# Substitutions in a minibinder against a DUF5615 protein

The starting design is a 90-residue minibinder that sits against a bacterial DUF5615 domain-containing protein, mainly through its first helix, its second strand and the following loop.

Target sequence: MKILFDEDVPWKLFRWFPHHDVQSVVGREWGGVKNGALLQLIEQEGFDVFLTGDKNMSDQQRLSGRPFAVLVLSAINWPVIRPHVSKRVAAIESSGPGTVTVVECGEFQKRRR

Starting design: QVYIEVPEGSPEFEAFKAFYDFLQKSPSDESLYYTPDILDRYDIHFTYDSNEKVLYGEVNVNDPEAVEIYISILKELGLTEALEELEEEL

Predicted starting complex, target first:
């Protein structure tokens, strides 16, 4: 599959997808592109999956009918998500076009001394 | 674990975001000294919340070598308030 990581997705996660073409919004220099235009770029460039930490993607738009899947991580901090990633890879790999799914991988709680 | 946070609008945000973006562009390339591989080895993590426009940094305060590297990074980025908070934790 061709997978795009949003700018808030930790790049370290790519190691769990060694047989896929993984790219990032930052690596494509698509930072600052508005959501509607970003969805068009994702479609035009032939991505199968868009992985994001933006929970508004699941609440603001239903993406049915698009040729790619959107997966929303429940957290974006590497130490929080890392223990969950191996259990969630199969669900990410089995996602279908036009779907929007929340990937449960922990919850970040800020802690100030 | 100690967390720092630098919201958009802070004087240091742009330098910290540029560093975060640099780390995101060099996933497996170890051509640089303070690279993703070095940070991963010392369990040092940086996070960008694109909704809240906030950058976070994390380090294990019980690992003195990791703390030294983290302090060097904070100094390089000009994160003076975060340095003061970290020194209070130590």
């Amino acid at each position: 599959m061709k997978i795009l990581f949003d700018e808030d997705v930790p790049w370290k996660l790519f190691r769990w997808f060694p047989h896929h073409d993984v790219q990032s919004v930052v690596g494509r220099e698509w930072g600052g592109v508005k959501n509607g235009a970003l969805l068009q770029l994702i479609e035009q460039e032939g991505f199968d999956v868009f992985l994001t930490g933006d929970k508004n993607m699941s609440d603001q738009q239903r993406l049915s009918g698009r040729p790619f899947a959107v997966l929303v991580l429940s957290a974006i901090n590497w130490p929080v998500i890392r223990p969950h990633v191996s259990k969630r890879v199969a669900a990410i790999e089995s996602s279908g076009p036009g779907t929007v799914t929340v990937v449960e991988c922990g919850e970040f709680q800020k802690r100030r001394r | 674990q100690v967390y720092i946070e630098v919201p958009e609008g802070s004087p240091e945000f742009e330098a910290f975001k540029a560093f975060y973006d640099f780390l995101q562009k060099s996933p497996s390339d170890e051509s640089l000294y303070y690279t993703p591989d070095i940070l991963d080895r010392y369990d040092i993590h940086f996070t960008y919340d694109s909704n809240e426009k906030v950058l976070y940094g994390e380090v294990n305060v019980n690992d003195p070598e990791a703390v030294e590297i983290y302090i060097s990074i904070l100094k390089e980025l000009g994160l003076t308030e975060a340095l003061e908070e970290l020194e209070e934790e130590l």

Every structure and binding outcome here is computed, not measured. Target residues are labelled as such; all others are the binder's. Each variant is built on the baseline, the best design so far.

## p.Asp49Trp

Problem: Asp49, on strand 2, rests against target Ile76. Predict the outcome of p.Asp49Trp on complex formation.

Solution: Complex formation is predicted to be strongly disfavoured. No reliable pose emerges; the indole may be too bulky here.

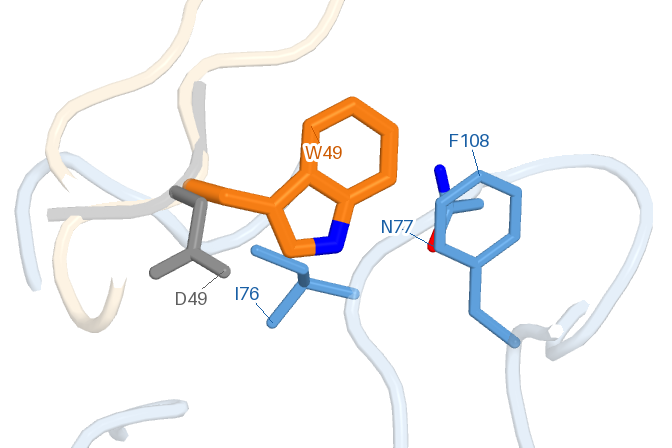
p.Asp49Trp overlaid on the baseline pose near target Ile76, Asn77 and Phe108, with the old side chain gray, the new orange and target residues blue. These views use one predicted model apiece and draw its polar contacts as dashes; the discussion ignores those that don't recur across predictions.

## p.Ser50Lys

Problem: Loop residue Ser50 hydrogen-bonds to target Asp8. What happens to binding with p.Ser50Lys?

Solution: Predicted binding improves, making this the baseline. Lys50 touches target Asp8 and forms a salt bridge with target Asp6, so positive charge probably suits this acidic loop.

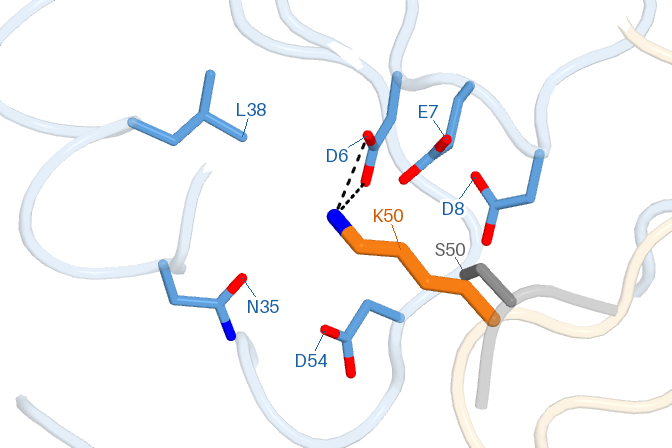
p.Ser50Lys near target Asp6, Glu7, Asp8 and Asp54.

## p.Gln1Glu, p.Gln24Glu, p.His45Tyr, p.Tyr48Asn

Problem: Gln24 (helix 1) hydrogen-bonds to the target backbone at Val9 and Trp11. On strand 2, His45 meets target Pro79 and Tyr48 meets target Glu7. Gln1 has no lasting contact. Do these four substitutions improve the binder?

Solution: It appears not; predicted binding worsens greatly, without a dependable pose. Charging position 24 or removing the ring at 48 could be responsible, but neither is isolated.

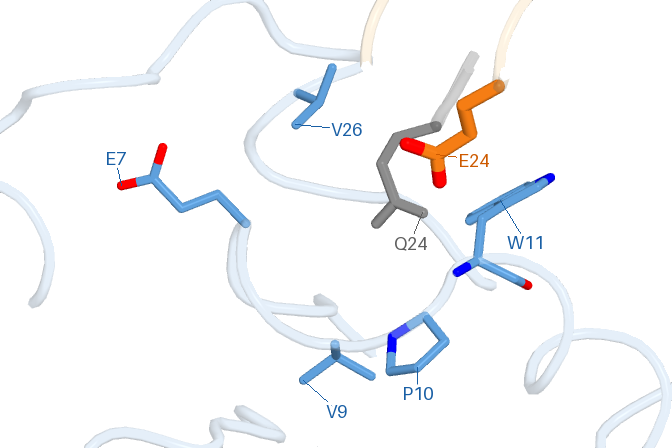
p.Gln24Glu overlaid on the baseline pose near target Val9, Trp11 and Val26.

## p.Lys25Tyr, p.His45Phe, p.Glu52Met, p.Tyr56Pro

Problem: Lys25 (helix 1), His45 and Tyr56 (strand 3) touch target Val26, Pro79 and Phe108 respectively; loop residue Glu52 pairs with target Lys110. Does this variant sacrifice binding strength?

Solution: Yes, much predicted strength is lost, and the pose is uncertain. Proline may disrupt strand 3, though any of the four could contribute.

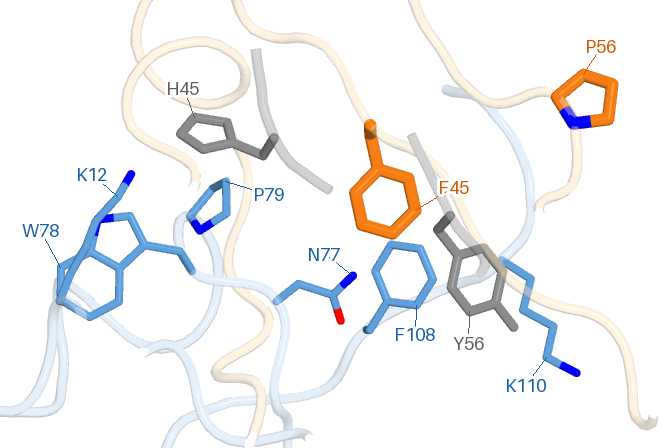
p.His45Phe and p.Tyr56Pro overlaid on the baseline pose near target Pro79 and Phe108.

## p.Tyr3His, p.Lys50Arg

Problem: Tyr3 (strand 1) contacts target Lys110 and Arg111; Lys50 pairs with target Asp6. Determine whether this variant retains, exceeds or falls short of baseline binding.

Solution: It is predicted to fall short. Arg50 adds a salt bridge to target Glu7 and hydrogen bonds to target Val33 and Asn35, but His3 loses steady contact, which may outweigh those gains.

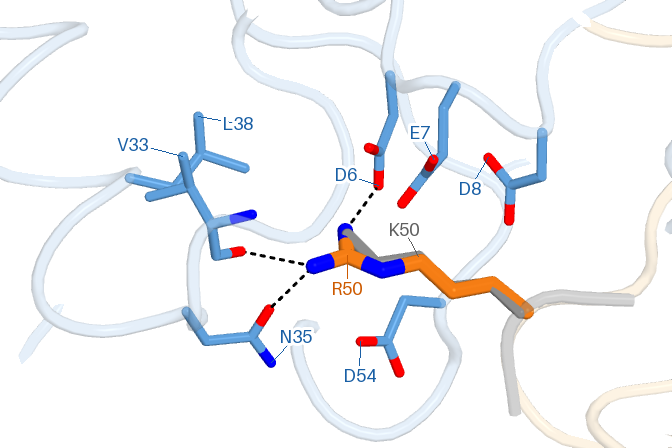
p.Lys50Arg near target Asp6, Glu7, Val33 and Asn35.

## p.Lys17Met, p.Asp49Glu

Problem: Lys17 (helix 1) forms a salt bridge with target Glu7; Asp49 grazes target Ile76. Predict how these substitutions affect complex formation.

Solution: It is predicted to be disfavoured, with no trustworthy pose. Methionine cannot keep the salt bridge, a plausible cause, though lengthening residue 49 may also matter.

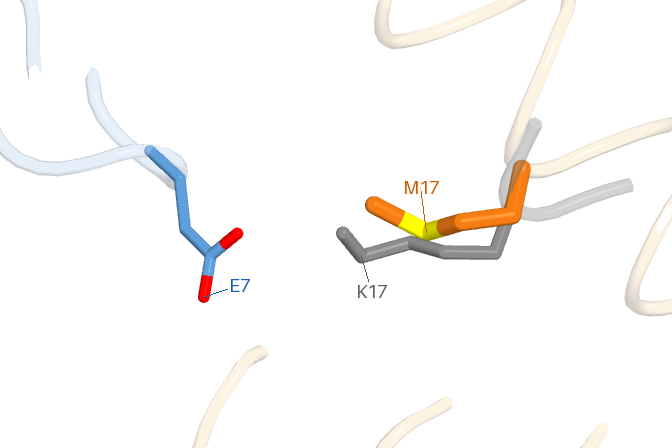
p.Lys17Met near target Glu7.

## p.Tyr20Phe, p.Gln24Ile, p.Tyr56Glu, p.Glu89Asp

Problem: Tyr20 (helix 1) and Gln24 hydrogen-bond to the target backbone, Tyr56 leans on target Phe108, and Glu89 (helix 4) has no stable target partner. What happens to binding when all four change?

Solution: Predicted binding gets much weaker, and no convincing pose remains. Losing those hydrogen bonds and the aromatic packing may jointly explain it.

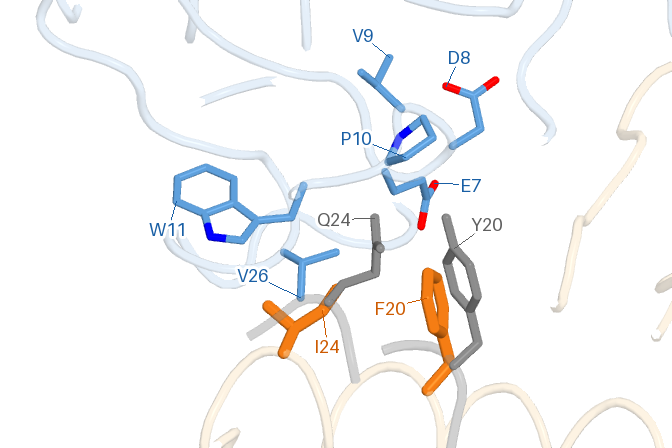
p.Gln24Ile and p.Tyr20Phe overlaid on the baseline pose near target Glu7, Val9 and Trp11.

## p.Ser28Glu, p.Pro36Leu, p.His45Asn, p.Glu89Tyr

Problem: His45 touches target Pro79, while Ser28 (helix 1), Pro36 (helix 2) and Glu89 lack steady contacts. Is the binder improved by these substitutions?

Solution: It appears so in the prediction, and all four enter the baseline. Glu28 hydrogen-bonds to the backbone of target Ser24, Leu36 meets target Trp11, and Tyr89 brushes target Arg111. Asn45 hydrogen-bonds to target Lys12, which loses its salt bridge with binder Asp40. The broader interface probably helps, though no single substitution can be credited.

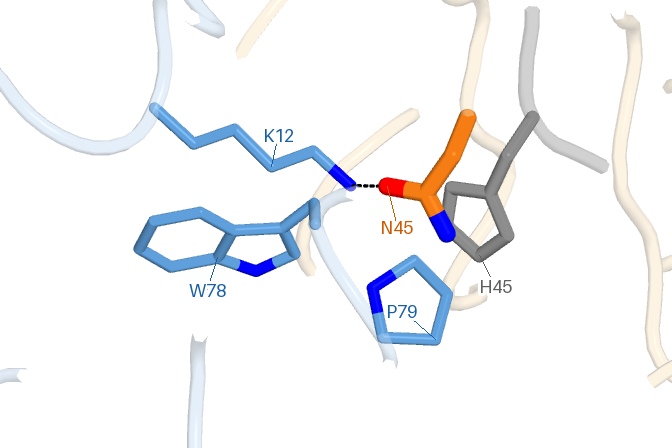
p.His45Asn near target Lys12, Trp78 and Pro79.

## p.Tyr20Lys

Problem: Tyr20 hydrogen-bonds to the backbone of target Glu7. Does p.Tyr20Lys sacrifice binding strength?

Solution: No, predicted strength is roughly preserved; the baseline keeps tyrosine. Lys20 makes the same bond, suggesting that a donor matters more than a ring.

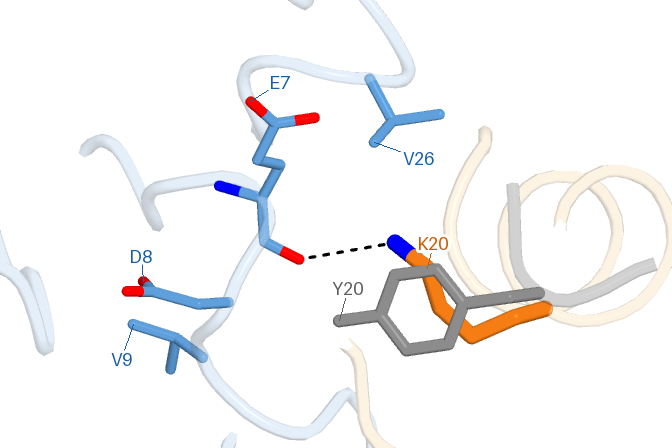
p.Tyr20Lys near target Glu7, Asp8 and Val9.

## p.Gln24Met, p.Pro27Ala

Problem: Gln24 now bonds to the target backbone at Glu7 and Val9; Pro27 (helix 1) touches target Phe14 and Val22. Does this variant retain, exceed or fall short of baseline binding?

Solution: It is predicted to exceed it and becomes the baseline. Met24 nestles against target Glu7, Trp11, Phe14, Ser24 and Val26, and Ala27 against target Trp11 and Phe14. Nonpolar packing may repay the lost hydrogen bonds, and removing proline may steady the helix.

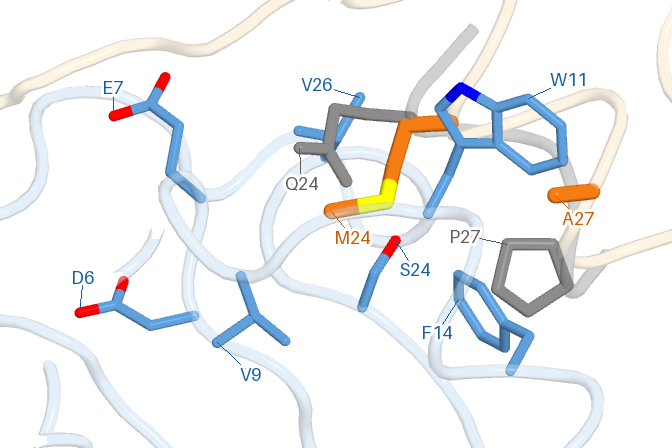
p.Gln24Met and p.Pro27Ala near target Trp11, Phe14 and Val26.

## p.Asp40Glu

Problem: Asp40 (helix 2) touches target Lys12 and forms a salt bridge with target Arg15. Predict the outcome of p.Asp40Glu.

Solution: Complex formation is predicted to be essentially unaffected, so Asp40 stays. Glu40 also reaches target Trp11, but the preserved salt bridge probably matters more.

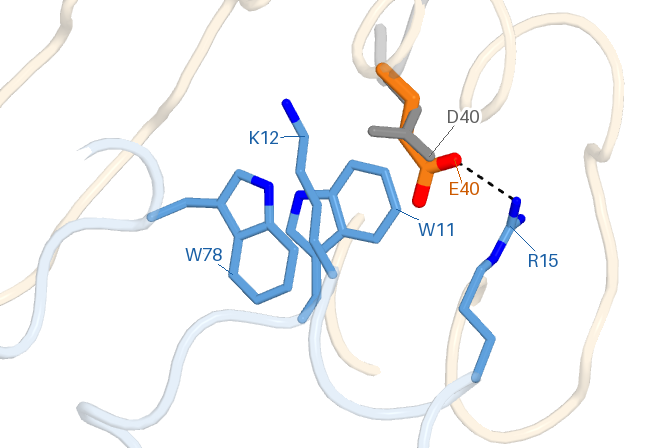
p.Asp40Glu near target Trp11, Lys12 and Arg15.

## p.Tyr3Thr, p.Met24Phe, p.Asp37Glu, p.Glu58His

Problem: Tyr3 lies against target Phe108, Lys110 and Arg111, and Met24 against the patch around target Trp11. Asp37 (helix 2) grazes target Arg15; Glu58 (strand 3) hydrogen-bonds to target Asn77. What happens to binding in this variant?

Solution: Predicted binding gets weaker. Phe24 keeps the patch and adds target Val9, but Thr3 and His58 make only faint contact, and Glu37 none that lasts. Losses at 3 and 58 may be responsible.

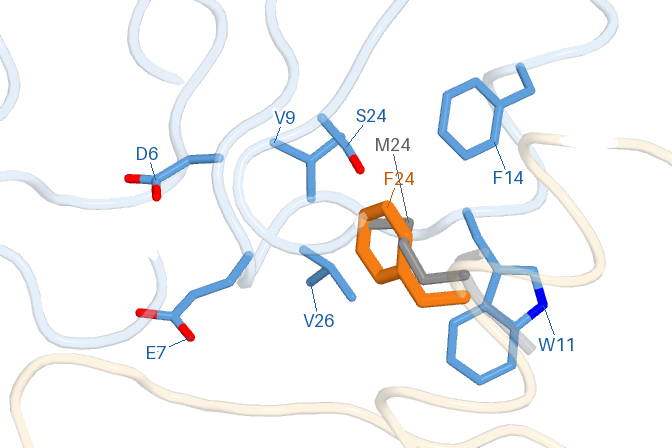
p.Met24Phe near target Val9, Trp11 and Phe14.

## p.Leu39Gln

Problem: Leu39 (helix 2) presses against target Trp11, and its backbone hydrogen-bonds to target Lys12. Is the binder improved by p.Leu39Gln?

Solution: It appears not; predicted binding worsens. Gln39 only skims both residues, probably because a polar amide suits the indole less than leucine does.

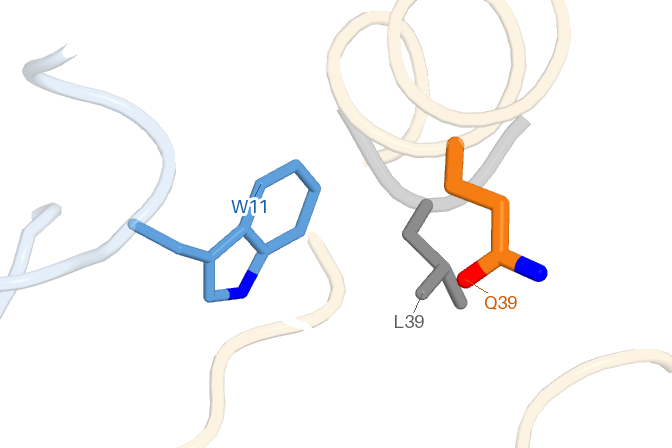
p.Leu39Gln near target Trp11.

## p.Glu87Leu

Problem: Glu87 (helix 4) has no persistent target contact. Does p.Glu87Leu sacrifice binding strength?

Solution: No, predicted strength improves, and Leu87 joins the baseline. It makes no steady contact either. Elsewhere Asp49 gains packing with target Ile76 and Tyr3 leaves target Phe108, but the contacts do not explain the improvement.

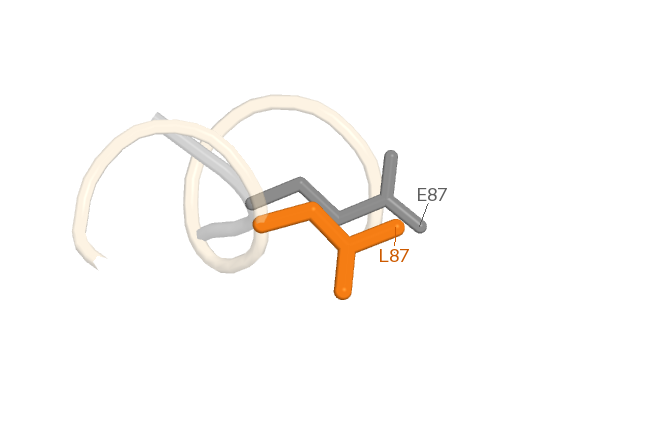
p.Glu87Leu, with no target residue close enough to draw.

## p.Met24Glu, p.Glu28Ala, p.Asp40Tyr, p.Glu58Ala

Problem: Met24 covers target Trp11 and Phe14, while Glu28, Asp40 and Glu58 make polar links to target Ser24, Arg15 and Asn77 respectively. Determine whether this variant retains, exceeds or falls short of baseline binding.

Solution: It is predicted to fall far short. Glu24 bonds to the backbone of target Trp11 but leaves target Phe14, and all three polar links vanish. These losses probably outweigh Tyr40's wider packing and its hydrogen bond to target Trp16.

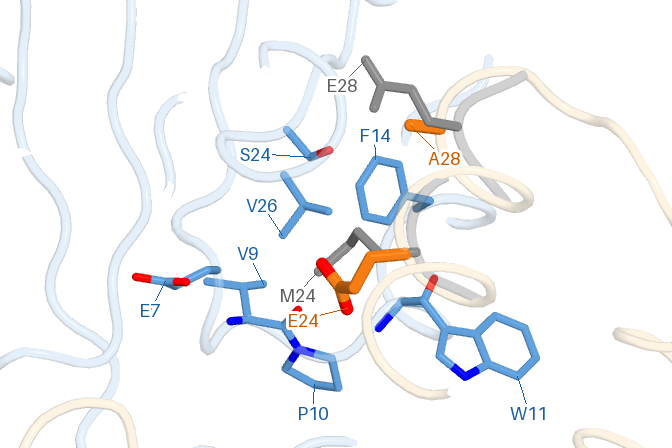
p.Met24Glu and p.Glu28Ala near target Trp11, Phe14 and Ser24.

## p.Asp40Glu with Leu87 present

Problem: Asp40 still contacts target Lys12 and Arg15. Predict the outcome of p.Asp40Glu on this baseline.

Solution: Predicted complex formation is about the same, and Asp40 stays. Glu40 adds target Trp11 and keeps the salt bridge to target Arg15, while Asp37 loses its own. Either acid seems to serve.

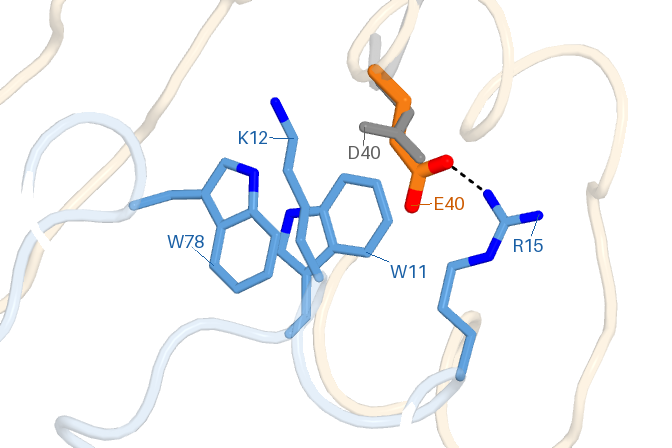
p.Asp40Glu near target Trp11, Lys12, Arg15 and Trp78.

## What this target wants from a binder

The best design carries p.Gln24Met, p.Pro27Ala, p.Ser28Glu, p.Pro36Leu, p.His45Asn, p.Ser50Lys, p.Glu87Leu and p.Glu89Tyr. Its interface is confidently modelled, and its predicted binding far surpasses that of the start.

Final design: QVYIEVPEGSPEFEAFKAFYDFLMKSAEDESLYYTLDILDRYDINFTYDKNEKVLYGEVNVNDPEAVEIYISILKELGLTEALEELLEYL

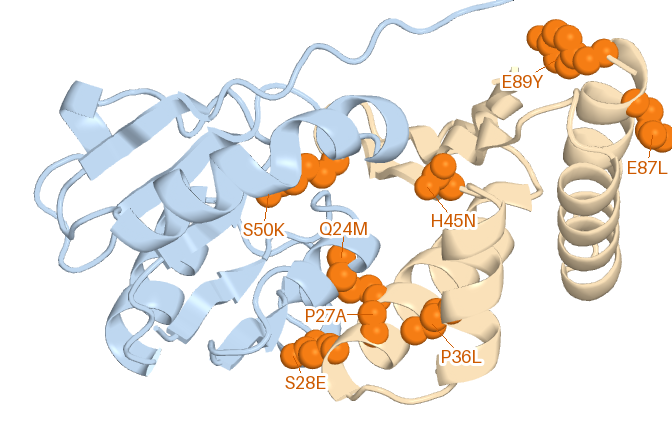
The whole final complex, target pale blue and binder pale orange, with side chains that differ from the start as orange spheres.

The predictions favour nonpolar side chains at 24, 27, 36 and 39 around target Trp11 and Phe14, although only position 39 is tested alone. They also favour complementary charges: Lys50 by target Asp6 and Asp54, Lys17 by target Glu7, and either acid at 40 by target Arg15. Hydrogen-bonding side chains at 20, 28, 45 and 58, and Tyr56 against target Phe108, extend the interface. Leu87 is favoured for reasons that remain unclear.

The predictions disfavour tryptophan at 49 and glutamine at 39. More tentatively, because the evidence comes from combined substitutions, they argue against glutamate at 24, proline in strand 3, and giving up Tyr3, Tyr48 or Tyr56.